A binder for this site on bacterial L-rhamnose mutarotase had to deal with a chemically mixed surface, where small alanines and a few aromatic rings lay among charged side chains and loop backbone. Covering nonpolar groups is generally favorable, but taking water away from polar ones costs energy unless they receive new partners. The problem was to balance the two in a single fit.

The target sequence was: MTARDTAPHEAFLYIYRLKPGMGPAYDEKHRAVWPEILALIDAAGIYDYQIWRHAEIVVCRMRARDGFRAASAATAVSDVQRRWTASMADIFLSIADDAGEPLWLDEVFAHRVGEATR

The starting design, a 65-residue helical minibinder, was: MSRLERIVRRFRRRFRRNPEYREVFEEAVEFAEEEGLDDSAAVIFLRMELLNSFGVFPLEEEEED

A model of the two together, with the target as the first chain:
């Protein structure tokens, strides 16, 4: 089965789950994201990247110029990304389902005021 | 056998036919050991590294607990 991918520039969202009580640690880690990590994100074509949290639920939203799979592959080989991931790994309870897919959020409803006529 | 050992064995089996994935995975395993991650953190780290490297694990999803 081929993993879900996204269209170029399409916004997509998925969630992570944190261990109990790890919200503040997650927030603190993202208060000073390493500059090299920011550079990787930019180089991967990821933009409009926002992370939202409620308790142990983290919601990641982004767009990718070349779609999710291409963006993921573009970050793949960096020792810096490896160190960043390792520095946070003990915060997470879950980052994917049993099949290895991100916990994707599906759009259930959208209403946009006058976008086509403005 | 620990949860980490089970996961590592499953990924090694899964990637037997995929040298590119195998190489990335083995480097990640070595890194996790060098960093001294406990089993829980190591499992998260390994899954996140594969997700970040390849997007998902297209040949594995039915075999994970």
């Amino acid at each position: 089965m081929t993993a879900r991918d996204t269209a170029p520039h399409e916004a997509f969202l998925y969630i992570y789950r944190l261990k109990p009580g790890m919200g503040p640690a997650y927030d603190e880690k993202h208060r000073a994201v390493w500059p090299e990590i920011l550079a990787l994100i930019d180089a991967a074509g990821i933009y409009d990247y926002q992370i939202w949290r409620h308790a142990e639920i983290v919601v990641c939203r982004m767009r990718a110029r070349d779609g999710f799979r291409a963006a993921s592959a573009a970050t793949a080989v960096s020792d810096v990304q490896r160190r960043w991931t390792a520095s946070m790994a003990d915060i997470f309870l879950s980052i994917a389902d049993d099949a290895g897919e991100p916990l994707w959020l599906d759009e259930v409803f959208a209403h946009r005021v006058g976008e086509a006529t403005r | 056998m620990s949860r980490l050992e089970r996961i590592v064995r499953r990924f090694r089996r899964r990637f037997r036919r995929n040298p590119e994935y195998r190489e990335v995975f083995e480097e990640a395993v070595e890194f996790a050991e060098e960093e001294g991650l406990d089993d829980s953190a190591a499992v998260i780290f390994l899954r996140m590294e594969l997700l970040n490297s390849f997007g998902v694990f297209p040949l594995e999803e039915e075999e994970e607990d």

All structures and outcomes here were computed, so statements about binding describe predicted interfaces that no experiment has tested. Each trial made one or more swaps in the parent, meaning the best binder design up to that point. The first parent was the starting design, which could not be placed on the target with confidence.

Trial 1 put glutamine in place of Glu27 in the binder's second helix and tryptophan in place of Phe45 in its third. The pair scored below the parent and was dropped. One swap removed a negative charge and the other enlarged an aromatic ring, but neither design had a reliable position on the target, and this trial alone could not separate the effects.

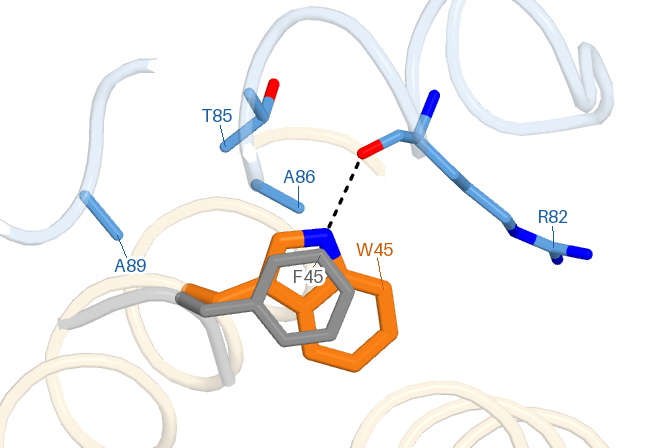
Tryptophan in place of binder Phe45 is shown near target Arg82, Thr85, Ala86 and Ala89, with the old side chain gray, the new one orange and the target's residues blue. Dashes in these pictures mark polar contacts in a single prediction; the text goes by what most predictions agree on, which may be fewer bonds.

In trial 2, leucine in place of Glu33 left predicted binding about the same, and the parent stayed. Both residues suit a helix, so this second-helix swap mainly traded a charge for a nonpolar surface. Such a surface usually helps only when it has something to rest against, and no definite interface emerged.

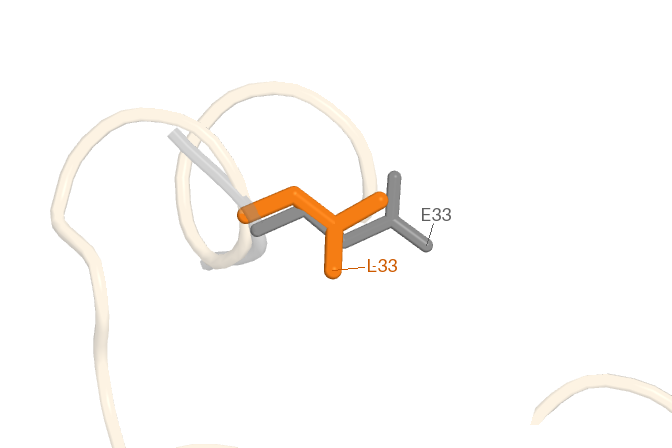
Leucine is shown in place of binder Glu33, with no target residue near enough to draw.

Trial 3 introduced asparagine in place of Ser40 and tyrosine in place of Ala41, and was predicted to impair binding. Two small neighbors at the start of the third helix had both grown. Crowding was one possible cause, although there were no trustworthy contacts to check it against. Neither swap was kept.

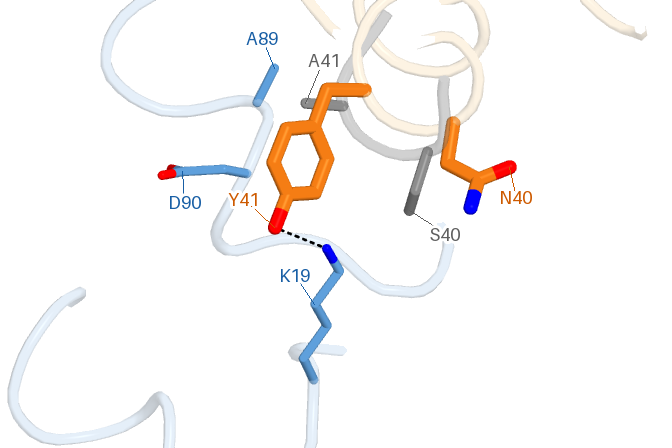
Asparagine in place of binder Ser40 and tyrosine in place of Ala41 appear with target Lys19, Ala89 and Asp90.

With tryptophan in place of Ile44 and aspartate in place of Glu64, trial 4 scored below the parent and was set aside. The first swap put a broad double ring on the third helix, whereas the second merely shortened an acidic side chain in the tail. That made tryptophan the likelier cause on chemical grounds, though the binder's placement remained uncertain.

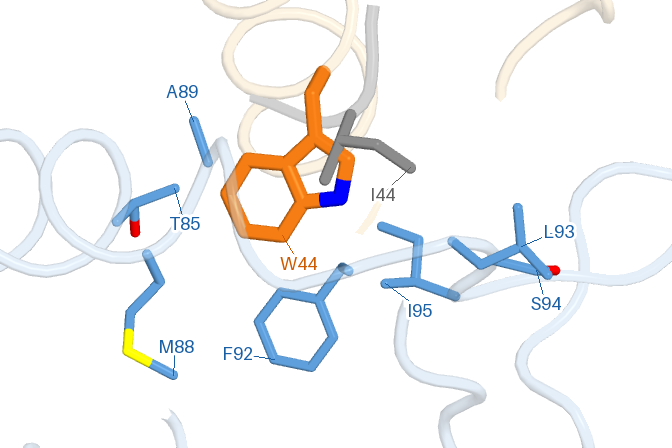
Tryptophan in place of binder Ile44 is drawn among target residues including Thr85, Ala89, Phe92 and Ile95.

Trial 5 combined glycine in place of Glu49, in the third helix, with methionine in place of Glu62, in the tail. It scored level with the parent, which was retained. Glycine tends to loosen a helix, and the pair also reduced the binder's negative charge, but there was no dependable complex in which to trace either effect.

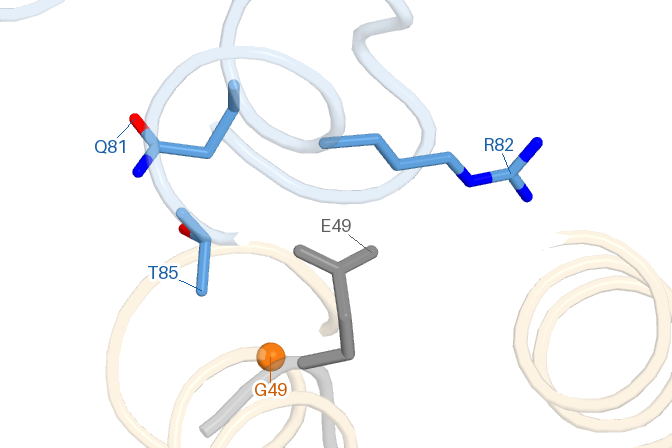
Glycine in place of binder Glu49 is shown beside target Gln81, Arg82 and Thr85.

Trial 6 tested glutamine in place of Glu27 by itself, and predicted binding hardly changed. The binder still had no settled position, and the swap was not adopted. The result did clarify trial 1: since glutamine alone was neutral, the tryptophan at position 45 had probably caused that decline.

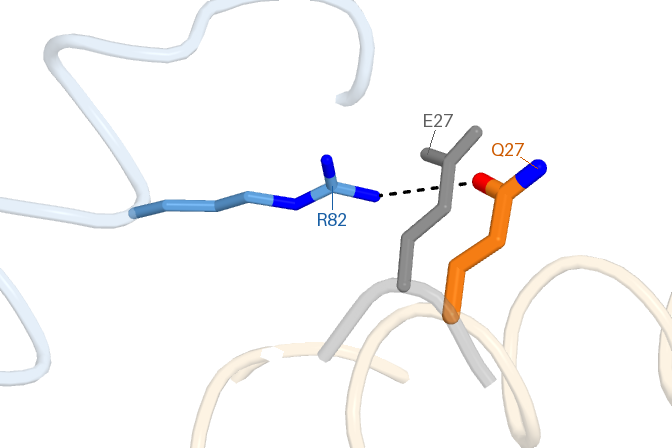
Glutamine in place of binder Glu27 is shown with target Arg82.

In trial 7, glutamine in place of Glu27 came with alanine in place of Ser53, and the design scored about the same as the parent. Alanine generally favors a helix more than serine does, but removing this hydroxyl at the end of the third helix produced no clear docking arrangement. The parent stayed as it was.

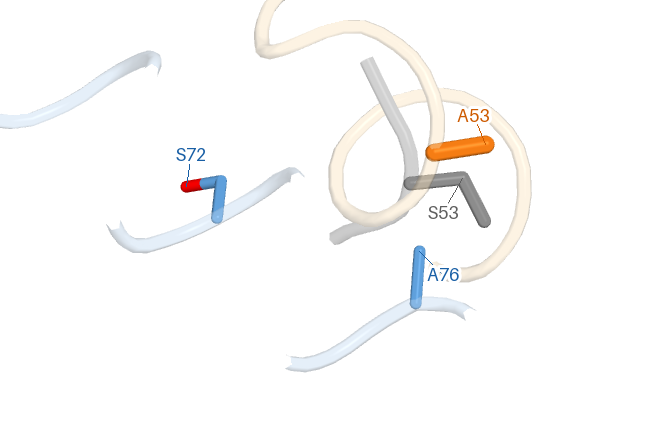
Alanine in place of binder Ser53 appears near target Ser72 and Ala76.

Leucine in place of Arg47 and phenylalanine in place of Met48 made up trial 8, which was predicted to destabilize the complex. The middle of the third helix lost a positive charge and exchanged a flexible side chain for a rigid ring. No reliable contacts explained the decline, but simply making this stretch more hydrophobic had not helped, and both swaps were discarded.

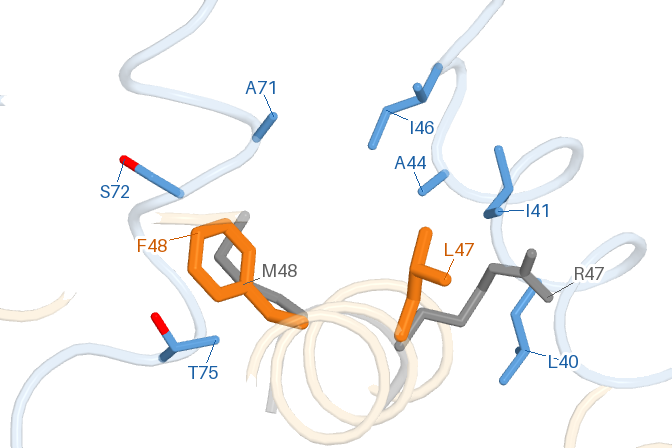
Leucine in place of binder Arg47 and phenylalanine in place of Met48 are shown with the old binder laid onto the new pose, near target residues including Leu40, Ile41, Ile46 and Ser72.

Trial 9 put valine in place of Ala41 and methionine in place of Phe45, and it scored below the parent. Valine branches close to the backbone and suits a helix less well than alanine, while methionine lacks the flat face of phenylalanine. With the interface still undefined, either third-helix change could have been responsible. Neither went forward.

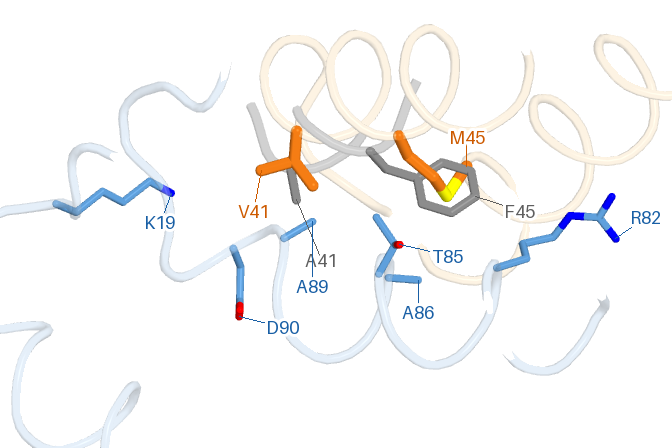
Valine in place of binder Ala41 and methionine in place of Phe45 appear with target residues including Thr85, Ala86, Ala89 and Asp90.

Trial 10 paired tryptophan in place of Ile44 with serine in place of Gly55, just past the third helix. It was predicted to impair binding and was dropped. Tryptophan at position 44 had now accompanied two declines, which suggested that it fitted poorly. It had not been isolated, however, and losing glycine's flexibility might also have mattered in a binder that still lacked a credible placement.

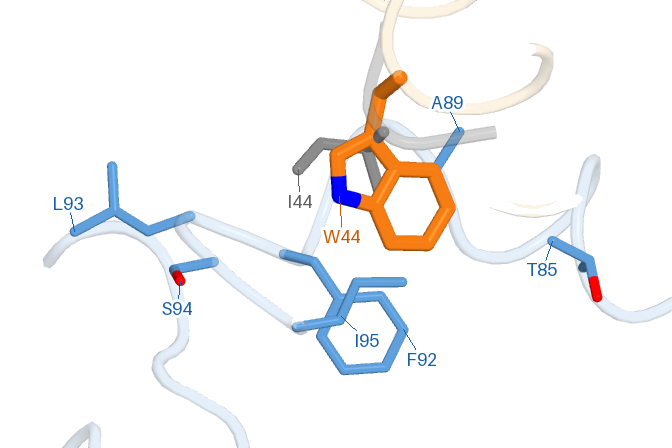
Tryptophan in place of binder Ile44 is shown with target residues including Ala89, Phe92, Leu93 and Ile95.

Trial 11 paired methionine in place of Asn52, late in the third helix, with arginine in place of Val56, in the following loop. It was predicted to improve binding, and the binder now took a well-defined position. Binder Met52 lay against target Thr75, Ala76 and Gln81, with a backbone hydrogen bond to target Ser72 and a backbone-to-backbone one to Ala73. Binder Arg56 touched target Ala3.

Methionine's flexible, nonpolar chain plausibly suited the methyl groups of threonine and alanine better than asparagine's short amide had. The swaps arrived together, though, so neither could take sole credit. Both were carried into the new parent.

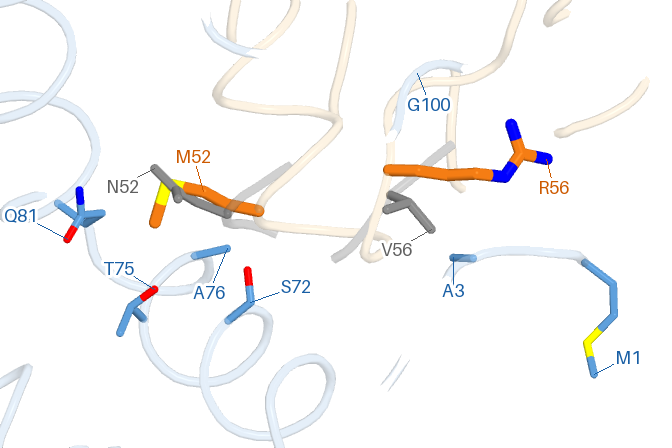
Methionine in place of binder Asn52 and arginine in place of Val56 are drawn with target residues including Ala3, Ser72, Thr75, Ala76 and Gln81.

In trial 12, leucine in place of Ile44 scored below this parent. Binder Ile44 had rested against target Ala89 and Phe92, a nonpolar patch, and with leucine the complex could no longer be modelled with confidence. These side chains are isomers that differ in where they branch, so the position seemed to depend on shape as well as hydrophobicity. That reading also fitted the tryptophan trials, and isoleucine stayed.

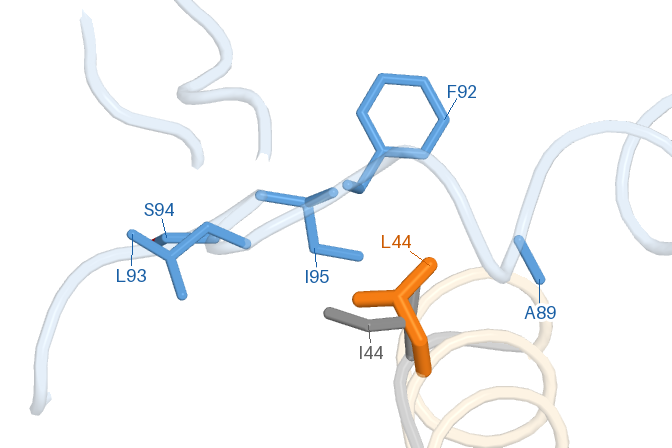
Leucine in place of binder Ile44 appears beside target Ala89, Phe92, Leu93, Ser94 and Ile95.

Trial 13 put arginine in place of Glu49 and was predicted to stabilize the complex. Binder Glu49 had lain against target Arg82 and formed a salt bridge with it. Arg49 remained in contact with Arg82, now bringing like charges close together, and made a hydrogen bond to the backbone of target Ala76. Next door, binder Met48 gained contact with target Phe92.

Charge alone would have argued against this swap. However, an exposed salt bridge is often worth little because water competes for both partners, and the new hydrogen bond and nonpolar contact may have outweighed its loss. Arg49 joined the parent.

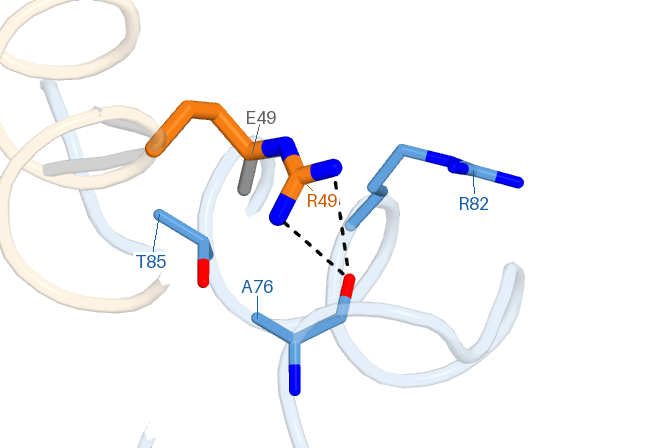
Arginine in place of binder Glu49 is shown with target Ala76, Arg82 and Thr85.

Threonine in place of Met52, in trial 14, was predicted to impair binding. Thr52 preserved the backbone hydrogen bonds with target Ser72 and Ala73 and still touched Ala76, but it did not reach Gln81. Elsewhere, binder Phe31 gained contact with target Ala86, and binder Arg49 formed a hydrogen bond to target Gln81, without making up the difference. Methionine's longer reach probably mattered, as might its greater preference for a helix, and it was retained.

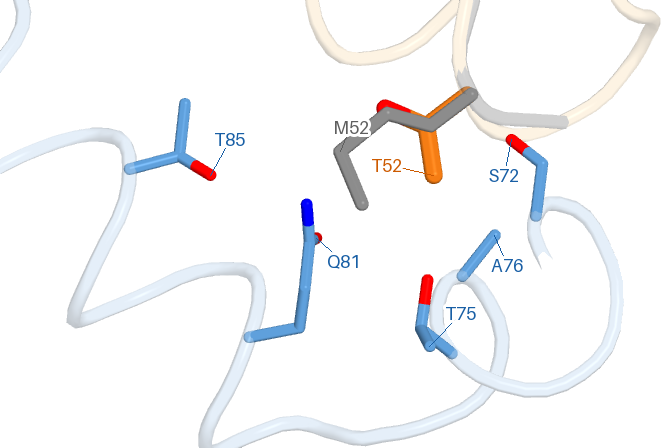
Threonine in place of binder Met52 is drawn near target Ser72, Thr75, Ala76, Gln81 and Thr85.

Trial 15 put isoleucine in place of Phe57, in the loop after the third helix, and scored far above the parent. Binder Phe57 had touched target Gly100 and shared a backbone-to-backbone hydrogen bond with it. Ile57 kept these interactions and also nestled against target Ala96, while binder Met52 lost its contact with target Ala76.

A compact, branched side chain may have fitted this target loop better than a wide ring, and isoleucine also favors the extended backbone shapes that allow such pairing. The modest change in contacts only partly explained so large a gain. This design became the parent.

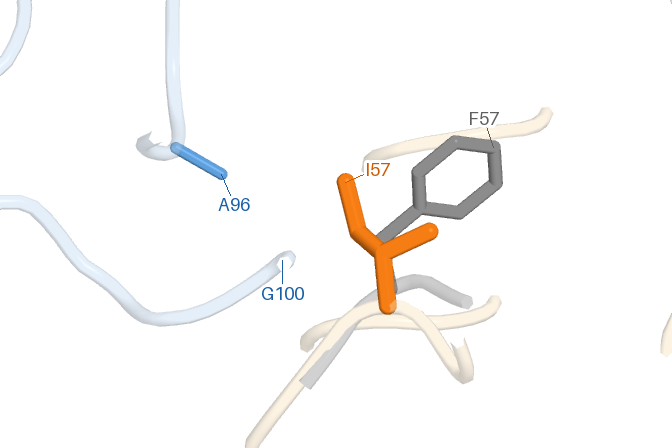
Isoleucine in place of binder Phe57 appears with target Ala96 and Gly100.

Trial 16 put valine in place of Ser40 and leucine in place of Ala41, and scored far below the parent. Binder Ser40 had hydrogen-bonded to target Lys19, and binder Ala41 had sat against target Ala89 and Asp90. After the swaps, the binder had no reliable placement. Valine lacks serine's hydroxyl, and leucine may have been too large for the space that alanine occupied. Their effects could not be separated, but trials 3 and 9 had also declined when this end of the helix gained bulk. Both swaps were rejected.

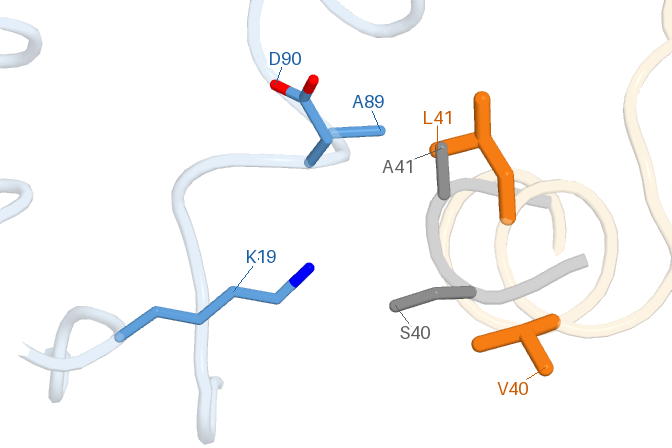
Valine in place of binder Ser40 and leucine in place of Ala41 are shown near target Lys19, Ala89 and Asp90.

In trial 17, lysine in place of Tyr21 made no appreciable difference to predicted binding. Neither side chain at this second-helix position kept up a contact with the target, which probably explained why so large a chemical change had so little effect. The parent was kept.

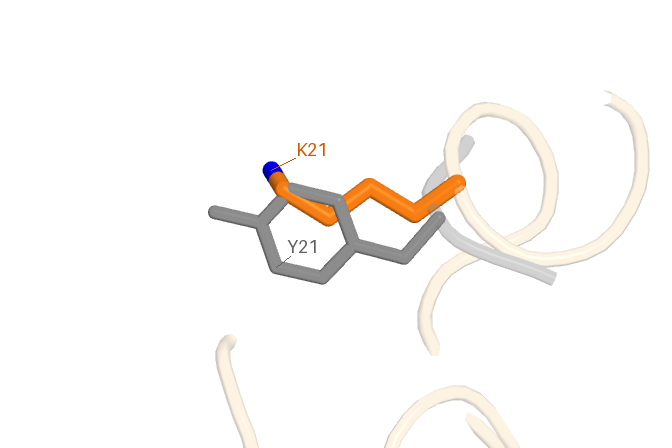
Lysine is shown in place of binder Tyr21, with no target residue close enough to include.

The best design overall was the one from trial 15, which scored far above the start and had a confidently predicted interface. It carried methionine in place of Asn52, arginine in place of Val56, arginine in place of Glu49 and isoleucine in place of Phe57.

Its sequence was: MSRLERIVRRFRRRFRRNPEYREVFEEAVEFAEEEGLDDSAAVIFLRMRLLMSFGRIPLEEEEED

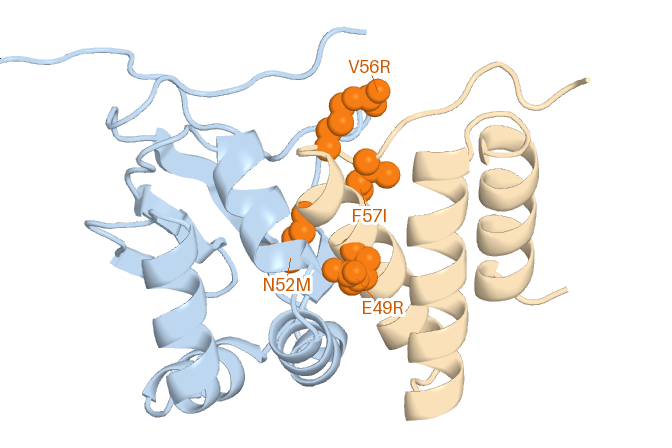
The whole final complex is shown with the target pale blue, the binder pale orange and the side chains that differ from the start as orange spheres.

For this target, the predictions favored a binder whose third helix presented a closely fitted, mostly nonpolar face. That face comprised a small Ala41 against target Ala89 and Asp90, a branched Ile44 against target Ala89 and Phe92, and an aromatic Phe45 over target Thr85 and Ala86. Further along, a flexible Met48 lay among target Tyr16, Thr85, Phe92 and Ile95, Leu51 met target Pro102, and a long Met52 reached target Gln81.

Around that face, they favored hydrogen bonding, with binder Ser40 engaging target Lys19 and binder Arg49 reaching the backbone of target Ala76. The second helix contributed Glu27, in a salt bridge with target Arg82, and Phe31, against target Arg82 and Arg83. The binder's trailing loop extended the interface, with Arg56 at target Ala3 and Glu101, Leu59 at target Ala99 and Gly100, and above all a compact Ile57 at target Ala96 and Gly100.

The predictions argued against leucine at binder position 44, threonine at 52, and a return to glutamate at 49 or phenylalanine at 57. Less directly, because the evidence came from paired swaps, they also disfavored tryptophan at 44 or 45, leucine at 47 combined with phenylalanine at 48, and added bulk at 40 and 41.